Engineer: What surface of the target does this minibinder cover?

Analyst: The target is a Staphylococcus GNAT family N-acetyltransferase, and the modelled site spans helices, strands and loops, mixing hydrophobic and polar side chains. All structures and binding outcomes here are computational estimates, with no measurement behind them.

Engineer: The target sequence is: MAIRKANSKELEEINRMVPDVFKSSITVDFDLSEASMRAMSKQLLQEGASYFIYSEDEVIQGFVLVDKKVDALEQKEYGFIYELYVLEAYRNQGIAEALIHFVNDYYKRHNVSEVRLNVYASNCAKNLYEKLGFRERNITMSIDI

The starting binder is: MSEDFLEMVRQFLESGKKIKDPEIRRDAVRVSERLLEAYKKGKTKEADEEFLEVMFAFMGKAP

In silico complex, binder last:
């Protein structure tokens, strides 16, 4: 099995990647410091989020950042995917699918029956998530007047 | 960390206004303005949590 929870050394390696992961968005040129970018992941880890990694030949090839959340209205737990990333050299090899399947199984074994994520309408990754069984929950629509 | 996130939201708004794709620009600007309004109303913990979800959603392109 190539997927497991990141250890402390692997967390340090992911932390070094954070600025590149953030900047790999082709849609936004953020004017944020590298320290600010890392602060976001650090905050989530401090609040109990976990990284799971796909690793082969001692190389991290992809990872997913998740946390367990509570829906206050339904009074039930759900898993939440903050980040799913596959290093460019390893894309289109089924790693993103493997990470998502692992997360689904992980939460199922912990008696959590739902996994959620957010994509903005402009994000083309939606096709992958729909292929993997995700369905829209909420759609916010707007009109300029 | 809340004081850092408010300033990051301001920076995200200004960067978002420069996005060339009009749908992505609209999304970035709209969510940034909502977050700034929440900070103005003193809903800092809620705004921090939503900001983290927003930033990762914009970054989360998986092949």
């Amino acid at each position: 099995m190539a997927i497991r929870k990141a250890n402390s050394k692997e967390l340090e390696e992911i932390n070094r990647m954070v600025p590149d992961v953030f900047k790999s968005s082709i849609t936004v040129d953020f004017d944020l410091s590298e320290a600010s970018m890392r602060a976001m992941s650090k905050q989530l880890l401090q609040e109990g989020a976990s990284y799971f990694i796909y690793s082969e030949d001692e190389v991290i090839q992809g990872f997913v950042l998740v946390d367990k959340k509570v829906d206050a209205l339904e009074q039930k737990e759900y898993g939440f995917i903050y980040e799913l990333y596959v290093l460019e050299a390893y894309r289109n090899q089924g790693i993103a699918e493997a990470l998502i399947h692992f997360v689904n199984d992980y939460y199922k074994r912990h008696n959590v029956s739902e996994v959620r994520l957010n994509v903005y309408a402009s994000n083309c990754a939606k096709n992958l998530y729909e292929k993997l069984g995700f369905r829209e929950r909420n759609i916010t629509m707007s009109i300029d007047i | 960390m809340s004081e850092d996130f408010l300033e990051m939201v301001r920076q995200f708004l200004e960067s978002g206004k420069k996005i060339k794709d009009p749908e992505i620009r609209r999304d970035a600007v709209r969510v940034s303005e909502r977050l700034l309004e929440a900070y103005k109303k003193g809903k800092t913990k809620e705004a921090d949590e939503e900001f983290l979800e927003v930033m990762f959603a914009f970054m989360g392109k998986a092949p």

What happens with two binder loop swaps, Ile19 to Gln and Lys61 to Asn?

Analyst: The start has no reliable pose, so its contacts are unknown. This mutant outperforms it in silico and becomes the parent, the design that further swaps build on. Gln19 hydrogen-bonds to the target's Asp29 backbone, and Asn61 to its Leu84 backbone and Tyr129. Either swap could be settling the pose.

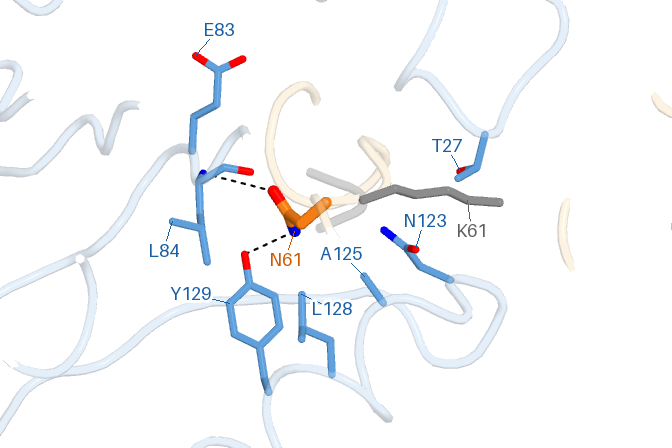
Lys61 to Asn near target Leu84 and Tyr129, with the old side chain gray, the new one orange and target residues blue. Dashes in these pictures mark polar contacts in a single prediction; the text follows the consensus of the predictions, so the two can differ.

Engineer: How about Phe51 to Arg with Ala62 to Arg?

Analyst: Phe51, in helix 3, rests on target Met40, and Ala62, in the tail loop, on target Tyr85. The calculation disfavors the pair, and no dependable pose remains. Charge may be unwelcome against those side chains, but neither swap is isolated.

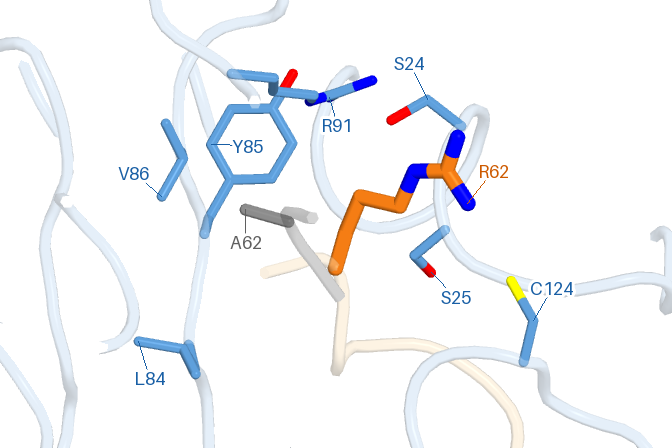
Ala62 to Arg near target Tyr85 and Arg91.

Engineer: And Met55 to Phe, in helix 3?

Analyst: Met55 touches target Phe22, Phe30 and Met40. Predicted affinity hardly moves, so the parent stays. The ring trades target Phe30 for Leu32, apparently exchanging one hydrophobic fit for another.

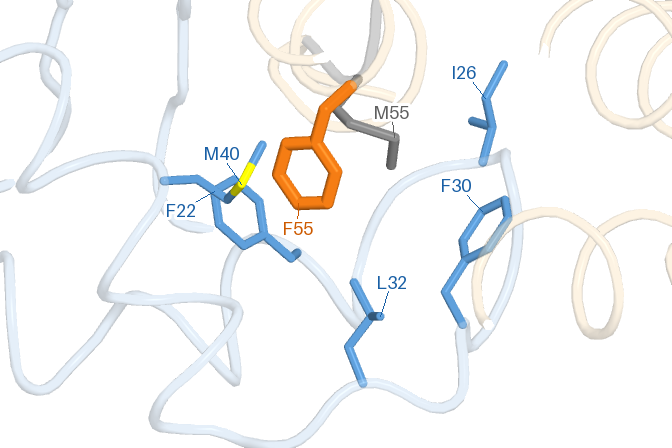
Met55 to Phe among target Phe22, Phe30, Leu32 and Met40.

Engineer: What about Ala62 to Asn?

Analyst: Ala62 touches only target Tyr85. The swap is predicted to boost binding and is kept. Asn62 retains that contact, hydrogen-bonds to target Ser25 and pairs its backbone with target Leu84 and Val86, probably fastening the tail along that strand.

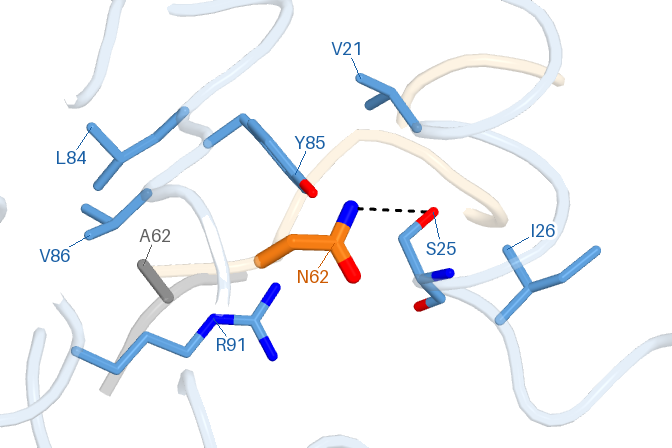
Ala62 to Asn beside target Ser25, Leu84, Tyr85 and Val86.

Engineer: What does Met8 to Gly do in helix 1?

Analyst: Met8 lies against target Ser36. Predicted affinity increases greatly, and Gly8 joins the parent. Its backbone hydrogen-bonds to Ser36, while binder Asp4 reaches target Ala35 and Ser36, and binder Gln11 bonds to the target's Ser33 backbone. Glycine usually destabilizes helices, but losing the side chain may let these two sit closer.

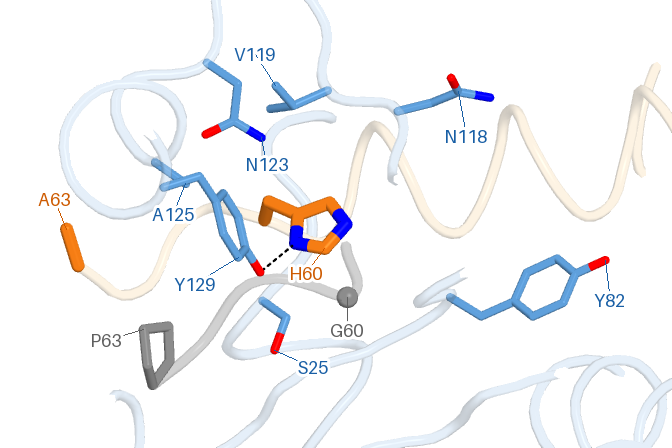
Gly60 to His and Pro63 to Ala, with the old binder laid onto the new pose, near target Val119, Asn123 and Tyr129.

Engineer: Stepping back one place in the series, before Gly8 joins the parent, what about Gly60 to His with Pro63 to Ala?

Analyst: Gly60, ending helix 3, pairs backbones with target Leu84, and Pro63 nestles against target Leu84, Ala125 and Leu128. This mutant underperforms the Asn62 parent in silico and is dropped. His60 contacts target Val119, Asn123 and Tyr129 instead of Leu84, while Ala63 has no lasting partner. The tail seems displaced, possibly by either swap.

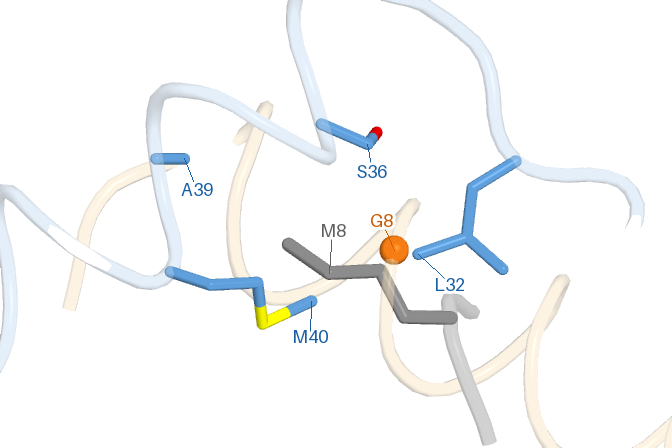
Met8 to Gly near target Ser36, Ala39 and Met40.

Engineer: On the Gly8 parent, how does Gln11 to Met fare?

Analyst: Gln11, in helix 1, touches target Leu32 and hydrogen-bonds to target Ser33 and Ser36. The swap is predicted to diminish binding sharply. Met11 touches Leu32 and Ser33 but makes neither bond, suggesting that this spot needs a polar partner.

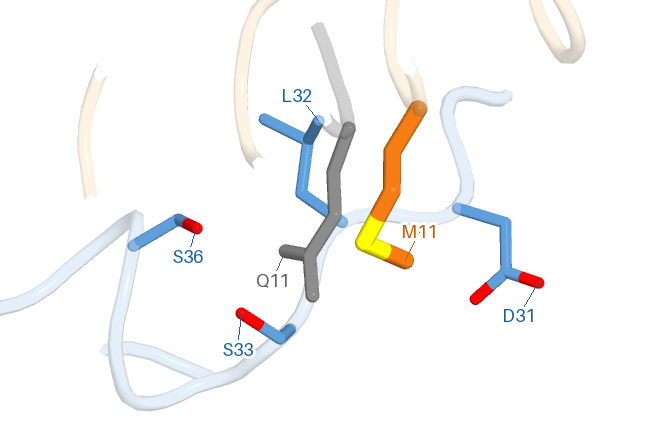
Gln11 to Met beside target Leu32, Ser33 and Ser36.

Engineer: And Phe58 to Tyr, in helix 3?

Analyst: Phe58 contacts target Val28, Phe30 and Tyr120, and its backbone bonds to target Ser25. The calculation has no real preference, so Phe stays. Tyr58 keeps those contacts and adds a hydrogen bond to Tyr120, which may only repay the cost of shedding water.

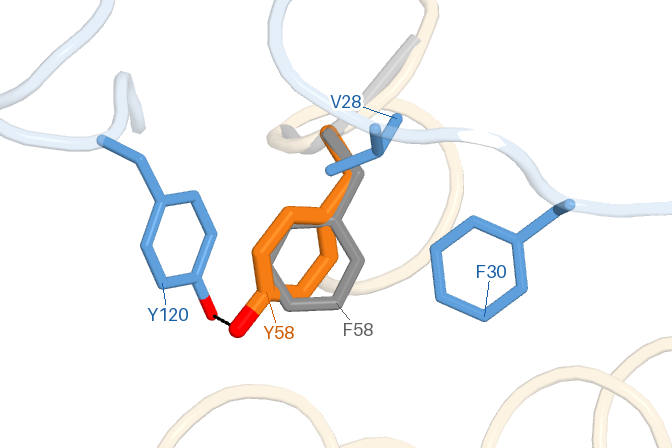
Phe58 to Tyr among target Val28, Phe30 and Tyr120.

Engineer: What about Glu53 to Val, in the same helix?

Analyst: Glu53 forms a salt bridge with target Lys69 and leans on target Phe80 and Tyr82. Predicted affinity decreases steeply, leaving no trustworthy pose. Short, neutral valine probably lacks both the reach and the charge for this site.

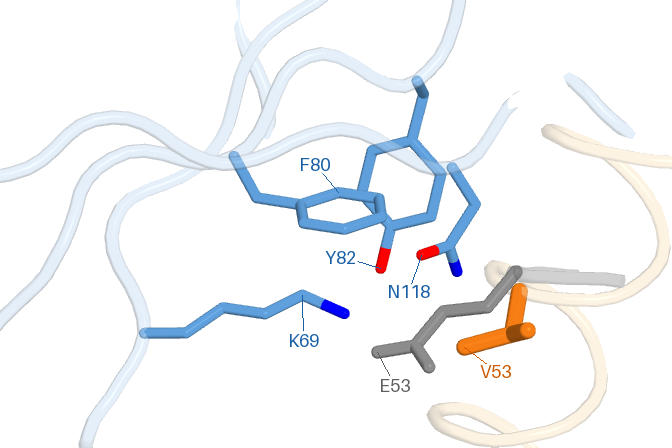
Glu53 to Val, laid onto the parent's pose, near target Lys69, Phe80 and Tyr82.

Engineer: And Glu23 to Tyr, in helix 2?

Analyst: Glu23 only grazes target Thr140. The mutant ties with the parent in silico and is not kept. Tyr23 rests on target Tyr120 and Thr140, perhaps too peripherally to matter.

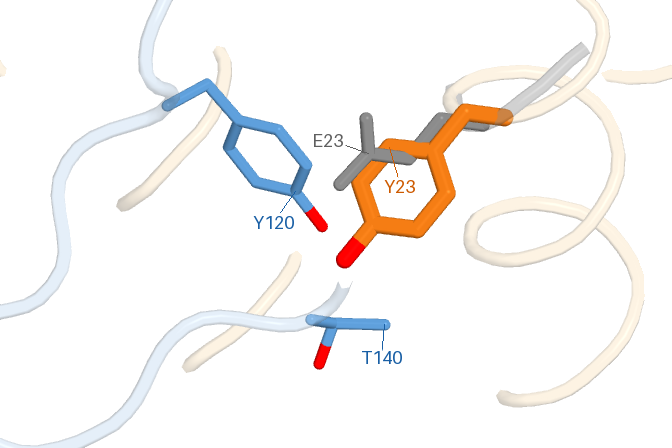
Glu23 to Tyr near target Tyr120 and Thr140.

Engineer: What if Asp48 to Met accompanies Met55 to Phe?

Analyst: In helix 3, Asp48 sits near the target's likewise negative Glu47, and Met55 touches target Phe22 and Met40. The calculation favors the pair, and both carry forward. Met48 meets target Gln43, and Phe55 adds target Leu32. Since Phe55 alone is neutral on an earlier parent, relief of charge repulsion is a plausible reason, though the swaps may cooperate.

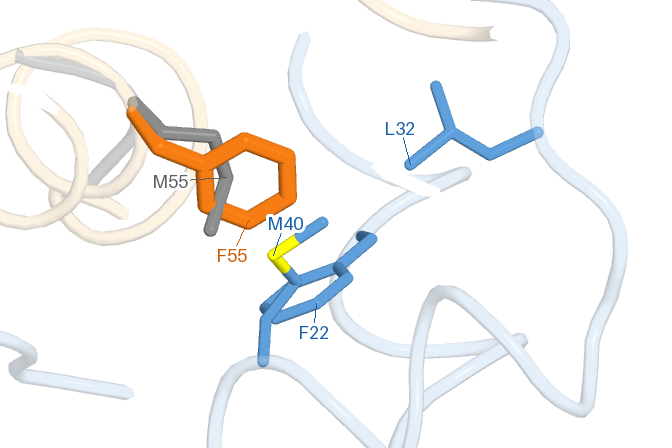
Met55 to Phe against target Phe22, Leu32 and Met40.

Engineer: How about Phe12 to Ile, in helix 1?

Analyst: Phe12 lies on target Phe30 and Leu32. Predicted affinity is essentially unchanged, and the parent stands. Ile12 touches both, so a ring seems optional here.

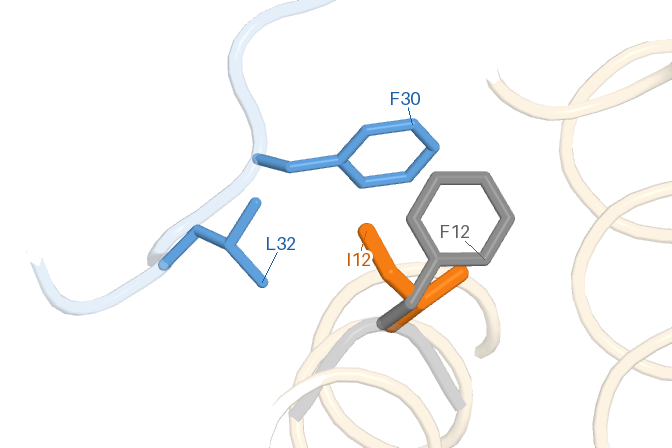
Phe12 to Ile beside target Phe30 and Leu32.

Engineer: And Phe51 to Leu with Asn62 to Asp?

Analyst: Phe51 contacts target Met40, while Asn62 runs along target Leu84, Tyr85 and Val86. Together the swaps are predicted to diminish binding. Leu51 scarcely reaches Met40, and Asp62 gains a salt bridge with target Arg91 but loses the Val86 backbone bond. Either loss might outweigh the new bridge.

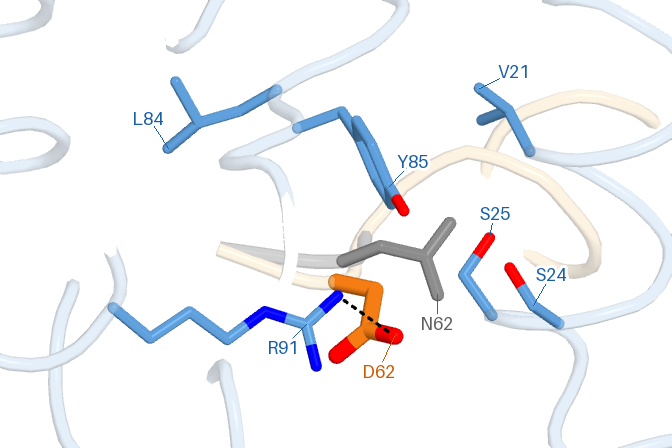
Asn62 to Asp near target Leu84, Tyr85 and Arg91.

Engineer: What about Ser15 to Val with Phe55 to Met?

Analyst: Ser15, in helix 1, touches target Phe30 and bonds to the target's Asp31 backbone. Phe55 contacts target Phe22, Leu32 and Met40. This mutant underperforms in silico. Val15 touches Asp31 without the bond, and Met55 trades Leu32 for Phe30. The missing hydroxyl may matter, but the effects are not separated.

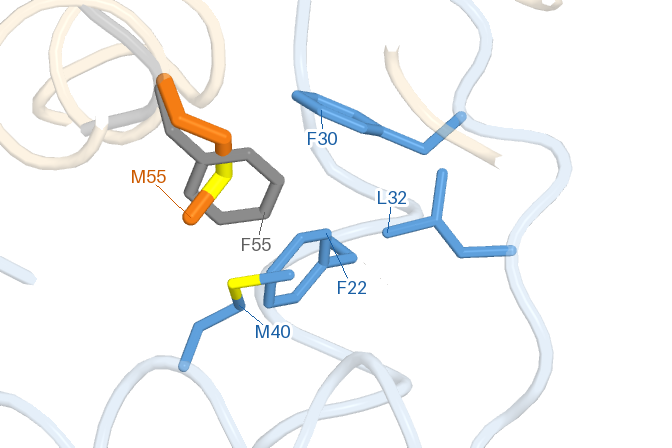
Phe55 to Met among target Phe22, Phe30, Leu32 and Met40.

Engineer: And Asp4 to Glu, in helix 1?

Analyst: Asp4 touches target Ala35 and bonds through its backbone to target Ser36. The calculation rates the two about equally, so Asp stays. Glu4 makes the same contacts, which probably do not need the extra length.

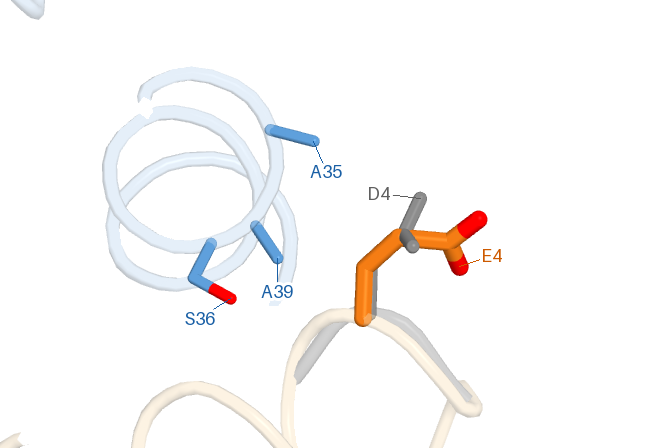
Asp4 to Glu near target Ala35 and Ser36.

Engineer: What does Pro63 to Ala do alone?

Analyst: Pro63 sits against target Leu84, Ala125 and Leu128. Predicted affinity holds about level, and the parent remains. Ala63 finds target Leu84 and Val86. This points to His60 as the likelier liability in the earlier pair, although the parents differ.

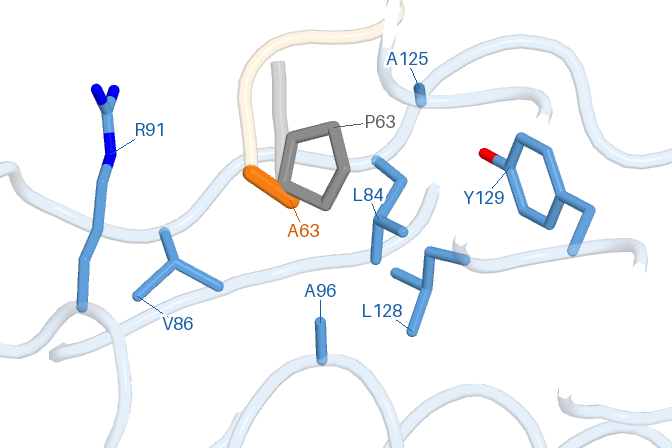
Pro63 to Ala near target Leu84, Val86, Ala125 and Leu128.

Engineer: Which design ranks highest overall?

Analyst: The one carrying Gly8, Gln19, Met48, Phe55, Asn61 and Asn62, which far outperforms the start in silico: MSEDFLEGVRQFLESGKKQKDPEIRRDAVRVSERLLEAYKKGKTKEAMEEFLEVFFAFMGNNP

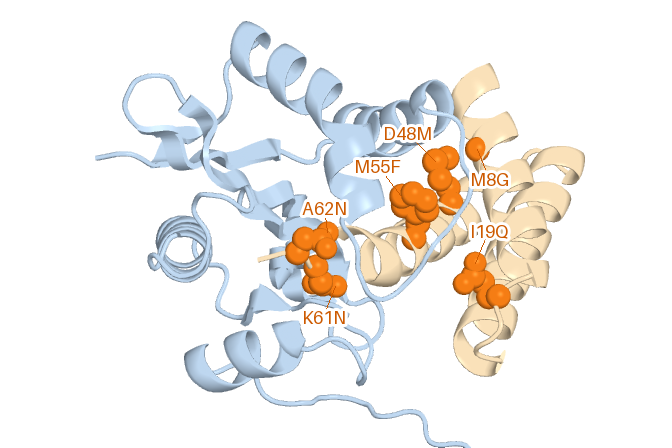
The whole final complex, with the target pale blue, the binder pale orange and side chains that differ from the start as orange spheres.

Engineer: So what does this target want from a binder?

Analyst: The predictions favor a hydrophobic face on helix 3, with binder Phe51, Phe55, Phe56 and Phe58 covering target Phe22, Phe30, Met40 and Tyr120. Beside it, they favor binder Glu53 opposite target Lys69, and probably an uncharged residue at binder position 48.

In helix 1, they favor tiny Gly8 against target Ser36, hydrogen-bonding Gln11, a hydrophobic residue at 12 and possibly the hydroxyl of Ser15. At the binder's tail, they favor Gly60 and Asn62 pairing with the target's strand, and Asn61 bonding to target Tyr129.

They argue against hydrophobic replacements for binder Gln11 or Glu53 and, less certainly, against bulk at position 60 or charge at 51 and 62. Extra contacts alone, as with binder Tyr23 or Tyr58, need not raise predicted affinity.